The starting design was a 125-residue nanobody that sat with all three of its binding loops against a mostly helical face of the target, a putative pterin-4-alpha-carbinolamine dehydratase from Chloroflexota.

Target: MPAELVKLADEEVQAHLKRLPHWEIDNGMLQRRFTLPSFPSTMFFACAVAHVAEVGQHHPDLNISYNNIAVRFVTHTAGGITVKDFEMAQKVDELWNTFD

Starting nanobody: EVQLVESGGGVVQPGRSLRLSCAASGFTIYKLGIHWVRQAPGKGLEWIGNILAGFPAEYNPSLKSLVTISRDDSTNTLYLQMNSLRAEDTAIYYCARENPYGSGDPTGTDDLESWGKGTLVTVSS

Backbone model:
């Protein structure tokens, strides 16, 4: 199994979370919630996230409610959170920082 | 049982390059934050940078143009490449493991818990 797809121990998850201060562990998943100005802009951001996920070949759960989107990563085949989840979360943050 | 062993230090001429190694045992180097730090004679600790899988390496801005941190996961080894070495780069070079539960900024020395013994680099004609 590739090293980036091996389940992380709790201390290893915490080491990674220190680099992603806007992300949290919620119900076993790596999550960040975003609020956008409108429903269309929320859907546009969701599509941008989907593109990033397709390029990275690792896809989040997306929960969209009006102007809010929760992006959630987990590696189901590992039964937990992996380095790949954090790598993708960083790419979503990079997307967000340039998203207007 | 956590151990970090630096190697590759020695005497080197100014303007040359040098690659230091940090071999880790008792944990997987890929999964935790690992840092390079140096201490010049009579000076305090100077943070060089860190690496954590899934993120770009982070560097001390004053050293960024001189150094590159990389890792080899198959040998559980961290590297520090130093270029265009100067006399002021003479120091003991350490690798150290980050405390994952520390509240400090990951871009410094405040939360480093497991240290190697260091390897001496002397930049001299």

CDR1 lay by the target's N-terminal stretch and Glu12, CDR2 covered a patch around its His16 and Phe86, and CDR3 followed the target helix carrying Glu11, Lys18 and Arg19. Numbering is sequential along each chain, with no antibody scheme. Every structure and outcome here was computed, and nothing was measured.

## K31Y

Lys31 in CDR1 rested against the target's Leu8 and Glu12. With tyrosine there, the mutant came out ahead in the prediction and became the parent sequence, the running best on which new mutants were built. Tyr31 kept both contacts and added target Val6 and Val83, suggesting that a ring suited this largely nonpolar spot better than a charged chain.

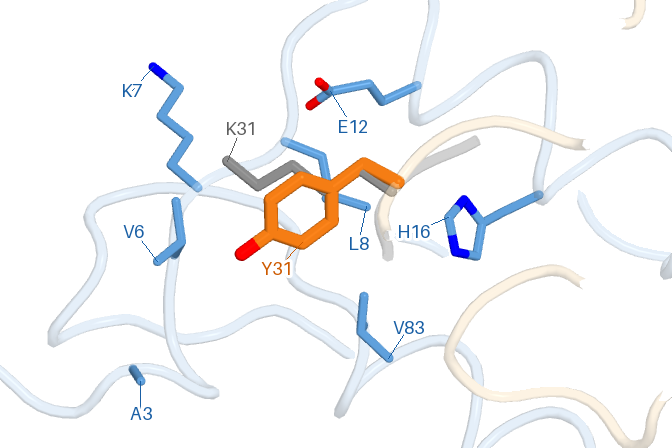
K31Y, with the old side chain gray, the new one orange, and target residues including Val6, Leu8 and Val83 blue. In every panel, a dashed line is a polar contact in that particular model; the discussion ignores those that don't recur across predictions.

## L32F/P106I

Leu32 in CDR1 touched target Glu11 and Glu12, while Pro106 in CDR3 met target Arg19. The calculation favored the pair, and both were carried forward. Phe32 kept the same partners, and Ile106 also reached target Lys18. Fuller packing may explain the gain, though neither substitution can be credited alone.

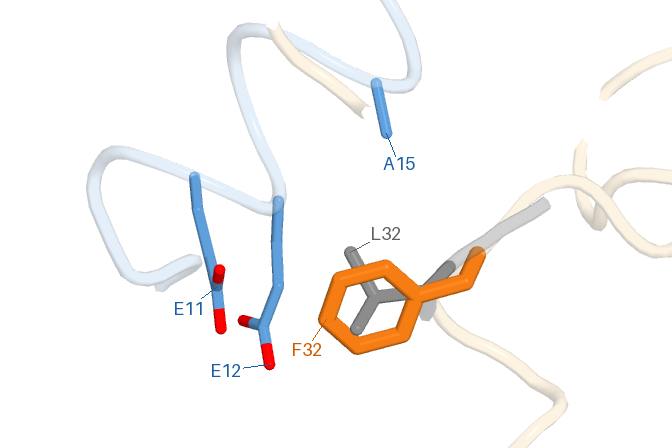
L32F beside target Glu11, Glu12 and Ala15.

## P100W

Pro100 in CDR3 nestled against target Glu11, Gln14 and Ala15. Tryptophan came out far behind in the prediction. It hydrogen-bonded to Glu11, but the binder's Tyr101 lost its packing and Gly102 its backbone bond to target Lys18. The bulky ring probably unseated the loop.

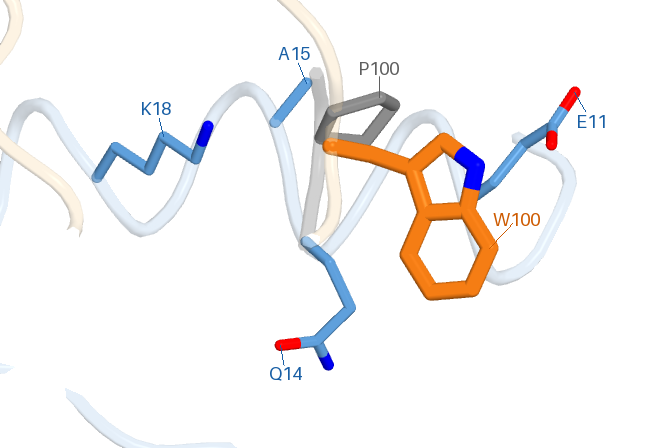
P100W beside target Glu11, Gln14, Ala15 and Lys18.

## Y31F/N50F/G54K

The binder's Tyr31, besides its packing, hydrogen-bonded to the backbone of target Ala3. In CDR2, Asn50 only grazed target Arg19, and Gly54 brushed target Val83, Glu87 and Gln90. This mutant was strongly disfavored by the calculation.

Phe50 leaned on Arg19, and Lys54 formed salt bridges with target Glu4 and Glu87. However, the Ala3 bond vanished, as did a backbone bond from binder Ala53 to target His16. Added bulk may have shifted CDR2, but the substitutions' effects cannot be separated.

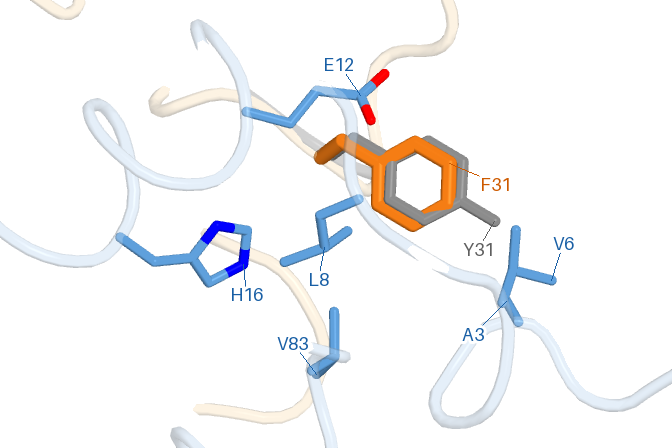
Y31F among target Ala3, Leu8, Glu12 and Val83.

## Y30A/G54K/F55N

Tyr30 in CDR1 touched target Ala3, Glu4 and Val83. In CDR2, Gly54 made little contact, whereas Phe55 sat among the target's His16, Arg19, Leu20, Phe86 and Gln90. The prediction put this mutant far behind. Lys54 paired with target Glu87, but Ala30 and Asn55 hardly engaged, and the bond from Ala53 to target His16 was lost again. Removing two packed rings plausibly cost more than a salt bridge returned.

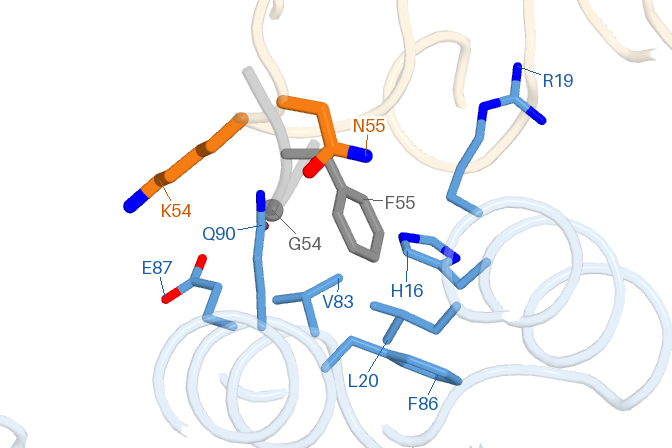
F55N and G54K near target His16, Arg19, Phe86 and Glu87.

## F55R

Here the binder's Phe55, in the patch around target Leu20 and Phe86, changed alone. Arginine was heavily disfavored by the calculation. It hydrogen-bonded to target Gln90 but gave up most of the ring's packing and brought a positive charge close to target Arg19. Both changes likely hurt.

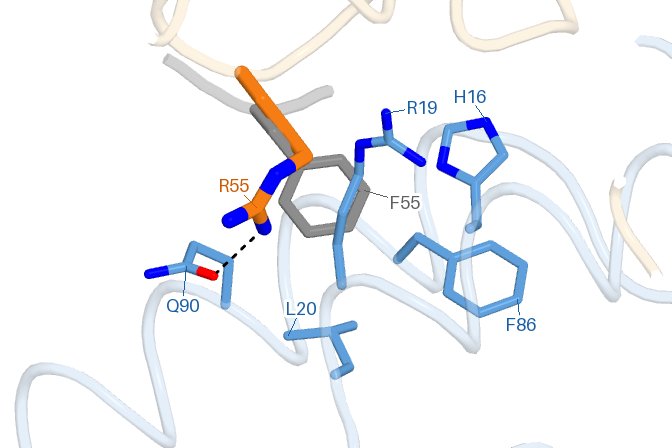
F55R among target His16, Arg19, Leu20, Phe86 and Gln90.

## A53S/G54V/G102D

The binder's Ala53 and Gly102 made backbone hydrogen bonds to target His16 and Lys18, respectively, while Gly54 skimmed the surface. This mutant came out ahead in the prediction and became the parent sequence.

Ser53 both bonded to and packed against His16, and Val54 settled onto target Val83 and Glu87. Asp102 kept the backbone bond, and its charge may have complemented Lys18. A snugger CDR2 is a reasonable explanation, although no substitution was tested alone.

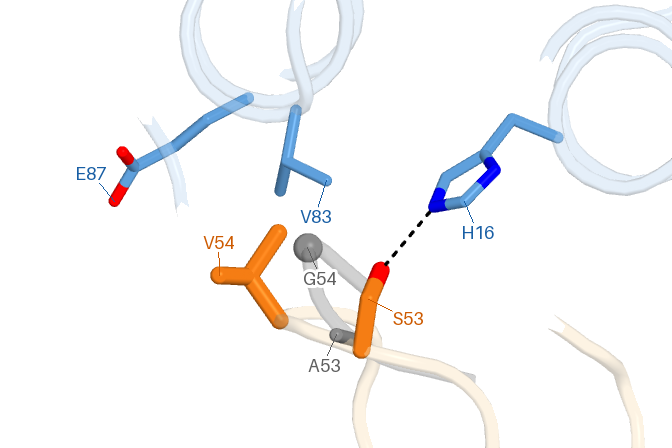
A53S and G54V beside target His16, Val83 and Glu87.

## Y31K/F55Y

The binder's Tyr31 now touched target Leu8, Glu12, His16 and Val83, and Phe55 still reached target Phe86. The calculation strongly disfavored this pair. Lys31 held only Glu12, with a salt bridge. Tyr55 lost Phe86 and hydrogen-bonded to His16, which parted from the binder's Leu52 and Ser53. Restoring lysine probably undid the earlier gain, so the cost of the extra hydroxyl is uncertain.

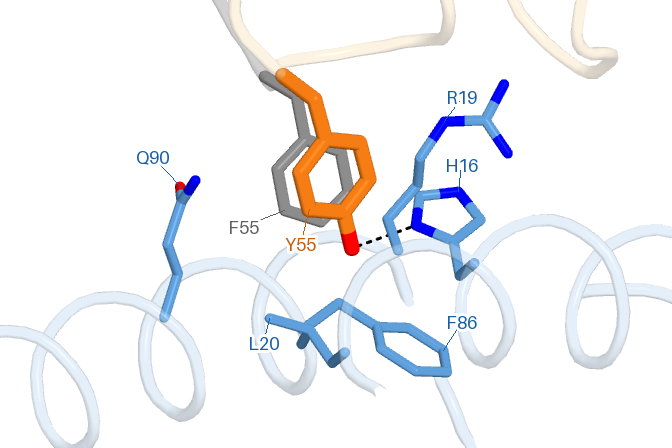
F55Y among target His16, Arg19, Leu20, Phe86 and Gln90.

## F55H/Y101L/I106T

Phe55 changed along with two CDR3 residues: Tyr101, which lay on target Glu11 and Gln14, and Ile106, on target Lys18 and Arg19. The mutant fell far behind in the prediction. His55 bonded to target Gln90 but no longer packed against His16 or Phe86, Leu101 lost Glu11, and Thr106 kept its partners. Lost packing at 55 and 101 seems the likeliest cause.

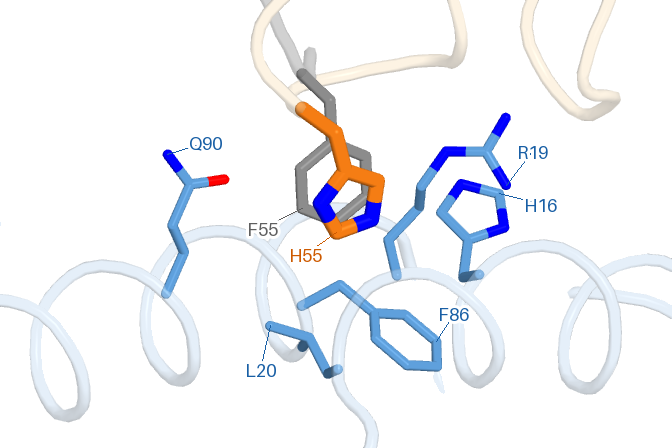
F55H among target His16, Arg19, Leu20, Phe86 and Gln90.

## I106T

The binder's Ile106, resting on target Lys18 and Arg19, next changed by itself. The prediction came out about level, and the parent sequence stayed. Threonine kept both contacts, which suggests a tolerant position and points to the other two substitutions in the previous mutant.

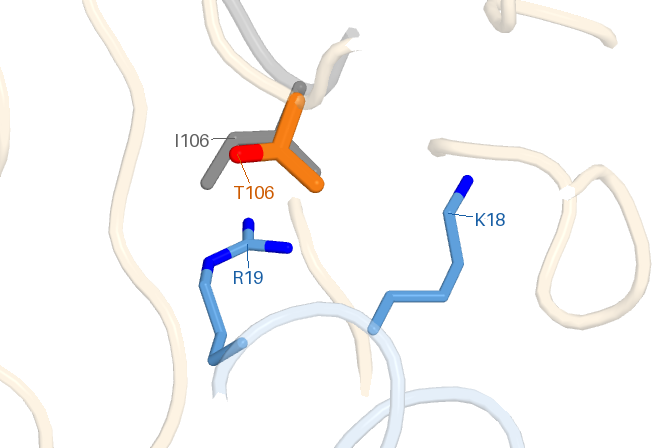
I106T beside target Lys18 and Arg19.

## Y31L

Tyr31 in CDR1 bonded to target Ala3 and touched Leu8, Glu12, His16 and Val83. Leucine was neither favored nor disfavored by the calculation, so tyrosine remained. Leu31 lost Ala3 and Val83 but kept the rest, implying that nonpolar packing mattered more than the hydrogen bond.

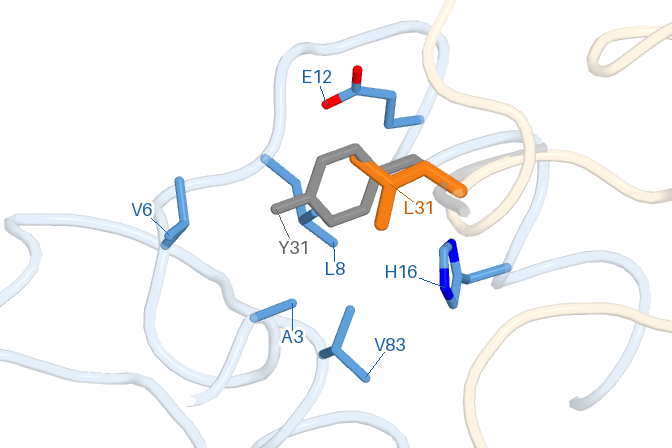
Y31L among target Ala3, Leu8, Glu12, His16 and Val83.

## Y31W

The same tyrosine, spanning target Ala3 to His16, was replaced with tryptophan. This mutant came out behind in the prediction. Trp31 touched Ala3 without a hydrogen bond and lost His16. Since leucine managed without that bond, the larger ring's fit was the more likely problem.

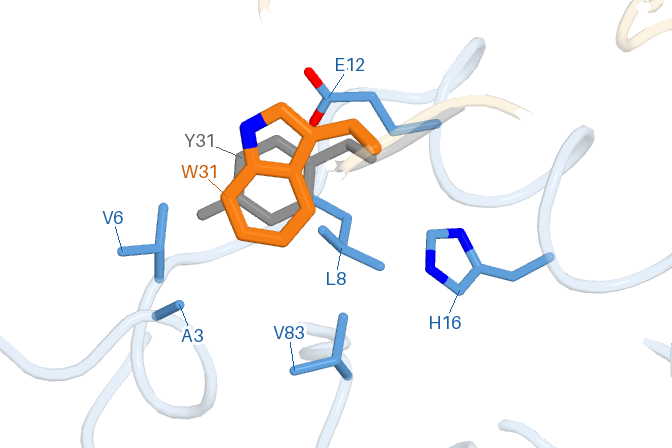
Y31W among target Ala3, Leu8, Glu12, His16 and Val83.

## E98D

Glu98 in CDR3 formed salt bridges with target Lys18 and Arg19. The calculation disfavored aspartate. Asp98 paired only with Lys18, and the binder's Asp111 lost its own bridge to that lysine. The shorter side chain apparently could not reach both positive charges.

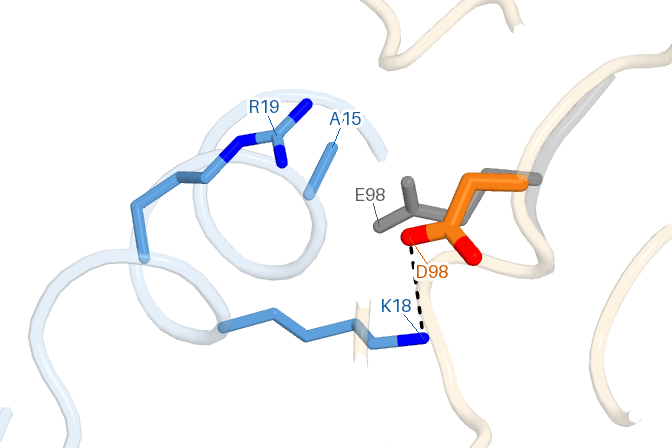
E98D beside target Ala15, Lys18 and Arg19.

## L52W

Leu52 in CDR2 lay against target His16 and Arg19. With tryptophan, the design came out far behind in the prediction. Trp52 added target Ala15, but the binder's Phe55 lost target Leu20 and Ile106 lost target Lys18. The ring probably crowded well-placed neighbors.

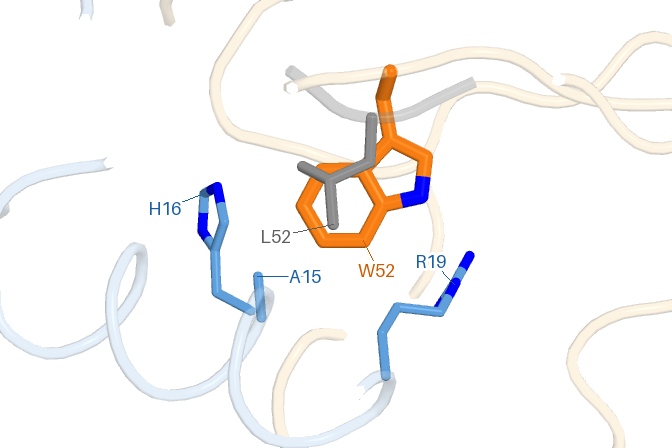
L52W beside target Ala15, His16 and Arg19.

## E98W

The binder's Glu98, partner to target Lys18 and Arg19, became tryptophan. This was strongly disfavored by the calculation. Trp98 merely brushed Lys18, and binder Asn99 lost its backbone bond to it. Binder Glu58 picked up a salt bridge with Arg19, evidently too little to replace the lost charge pairing.

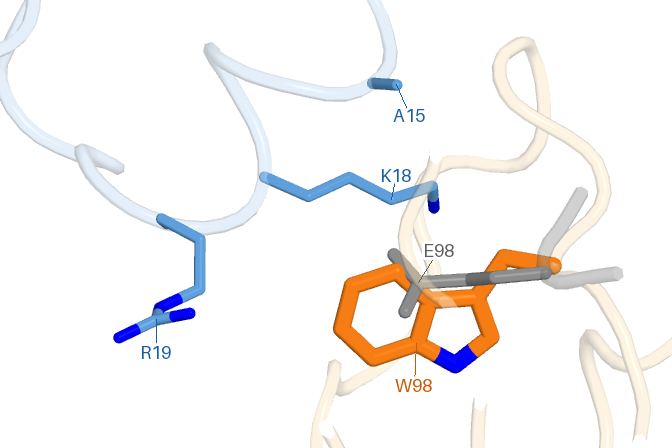
E98W beside target Ala15, Lys18 and Arg19.

## E98R

Arginine reversed the charge of Glu98, which bridged the same two basic target residues. The prediction placed this mutant far behind. Arg98 touched target Lys18, but the salt bridges and Asn99's backbone bond were gone, as might be expected when like charges meet.

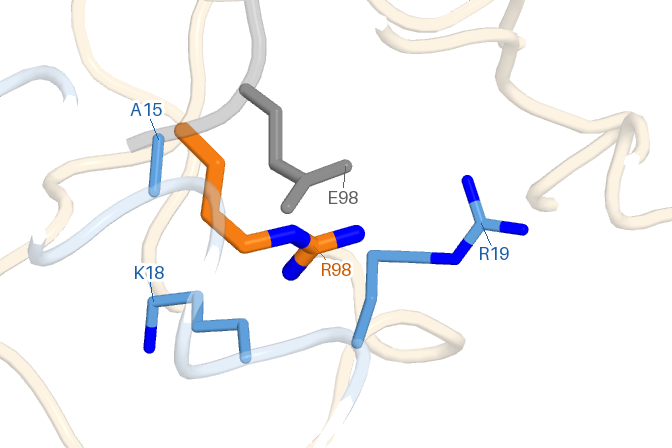
E98R beside target Ala15, Lys18 and Arg19.

## What this target wants

The best design carried K31Y/L32F/A53S/G54V/G102D/P106I and came out far ahead of the start in the prediction, with a confidently modelled interface.

Final nanobody: EVQLVESGGGVVQPGRSLRLSCAASGFTIYYFGIHWVRQAPGKGLEWIGNILSVFPAEYNPSLKSLVTISRDDSTNTLYLQMNSLRAEDTAIYYCARENPYDSGDITGTDDLESWGKGTLVTVSS

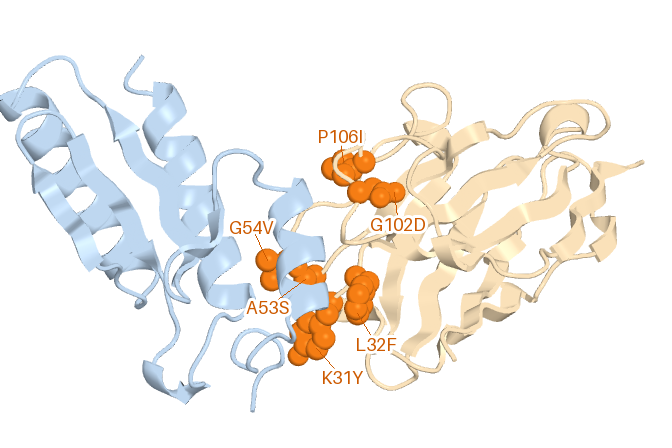
The final complex, with the target pale blue, the binder pale orange, and side chains that differ from the start as orange spheres.

The predictions favor two anchors on the binder. One is phenylalanine at 55, packed among target His16, Leu20 and Phe86. The other is glutamate at 98, long enough to pair with both target Lys18 and Arg19. Around them, the calculation favors tyrosine or leucine at 31, leucine at 52, and proline at 100 against the target helix. Position 106 accepts isoleucine or threonine, while Phe32, Ser53, Val54 and Asp102 have support only as parts of combinations.

The predictions argue against charged or more polar replacements at 55, a shortened, missing or reversed charge at 98, and tryptophan at 31, 52 or 100. On this surface, new contacts were predicted to pay off when the existing anchors stayed seated.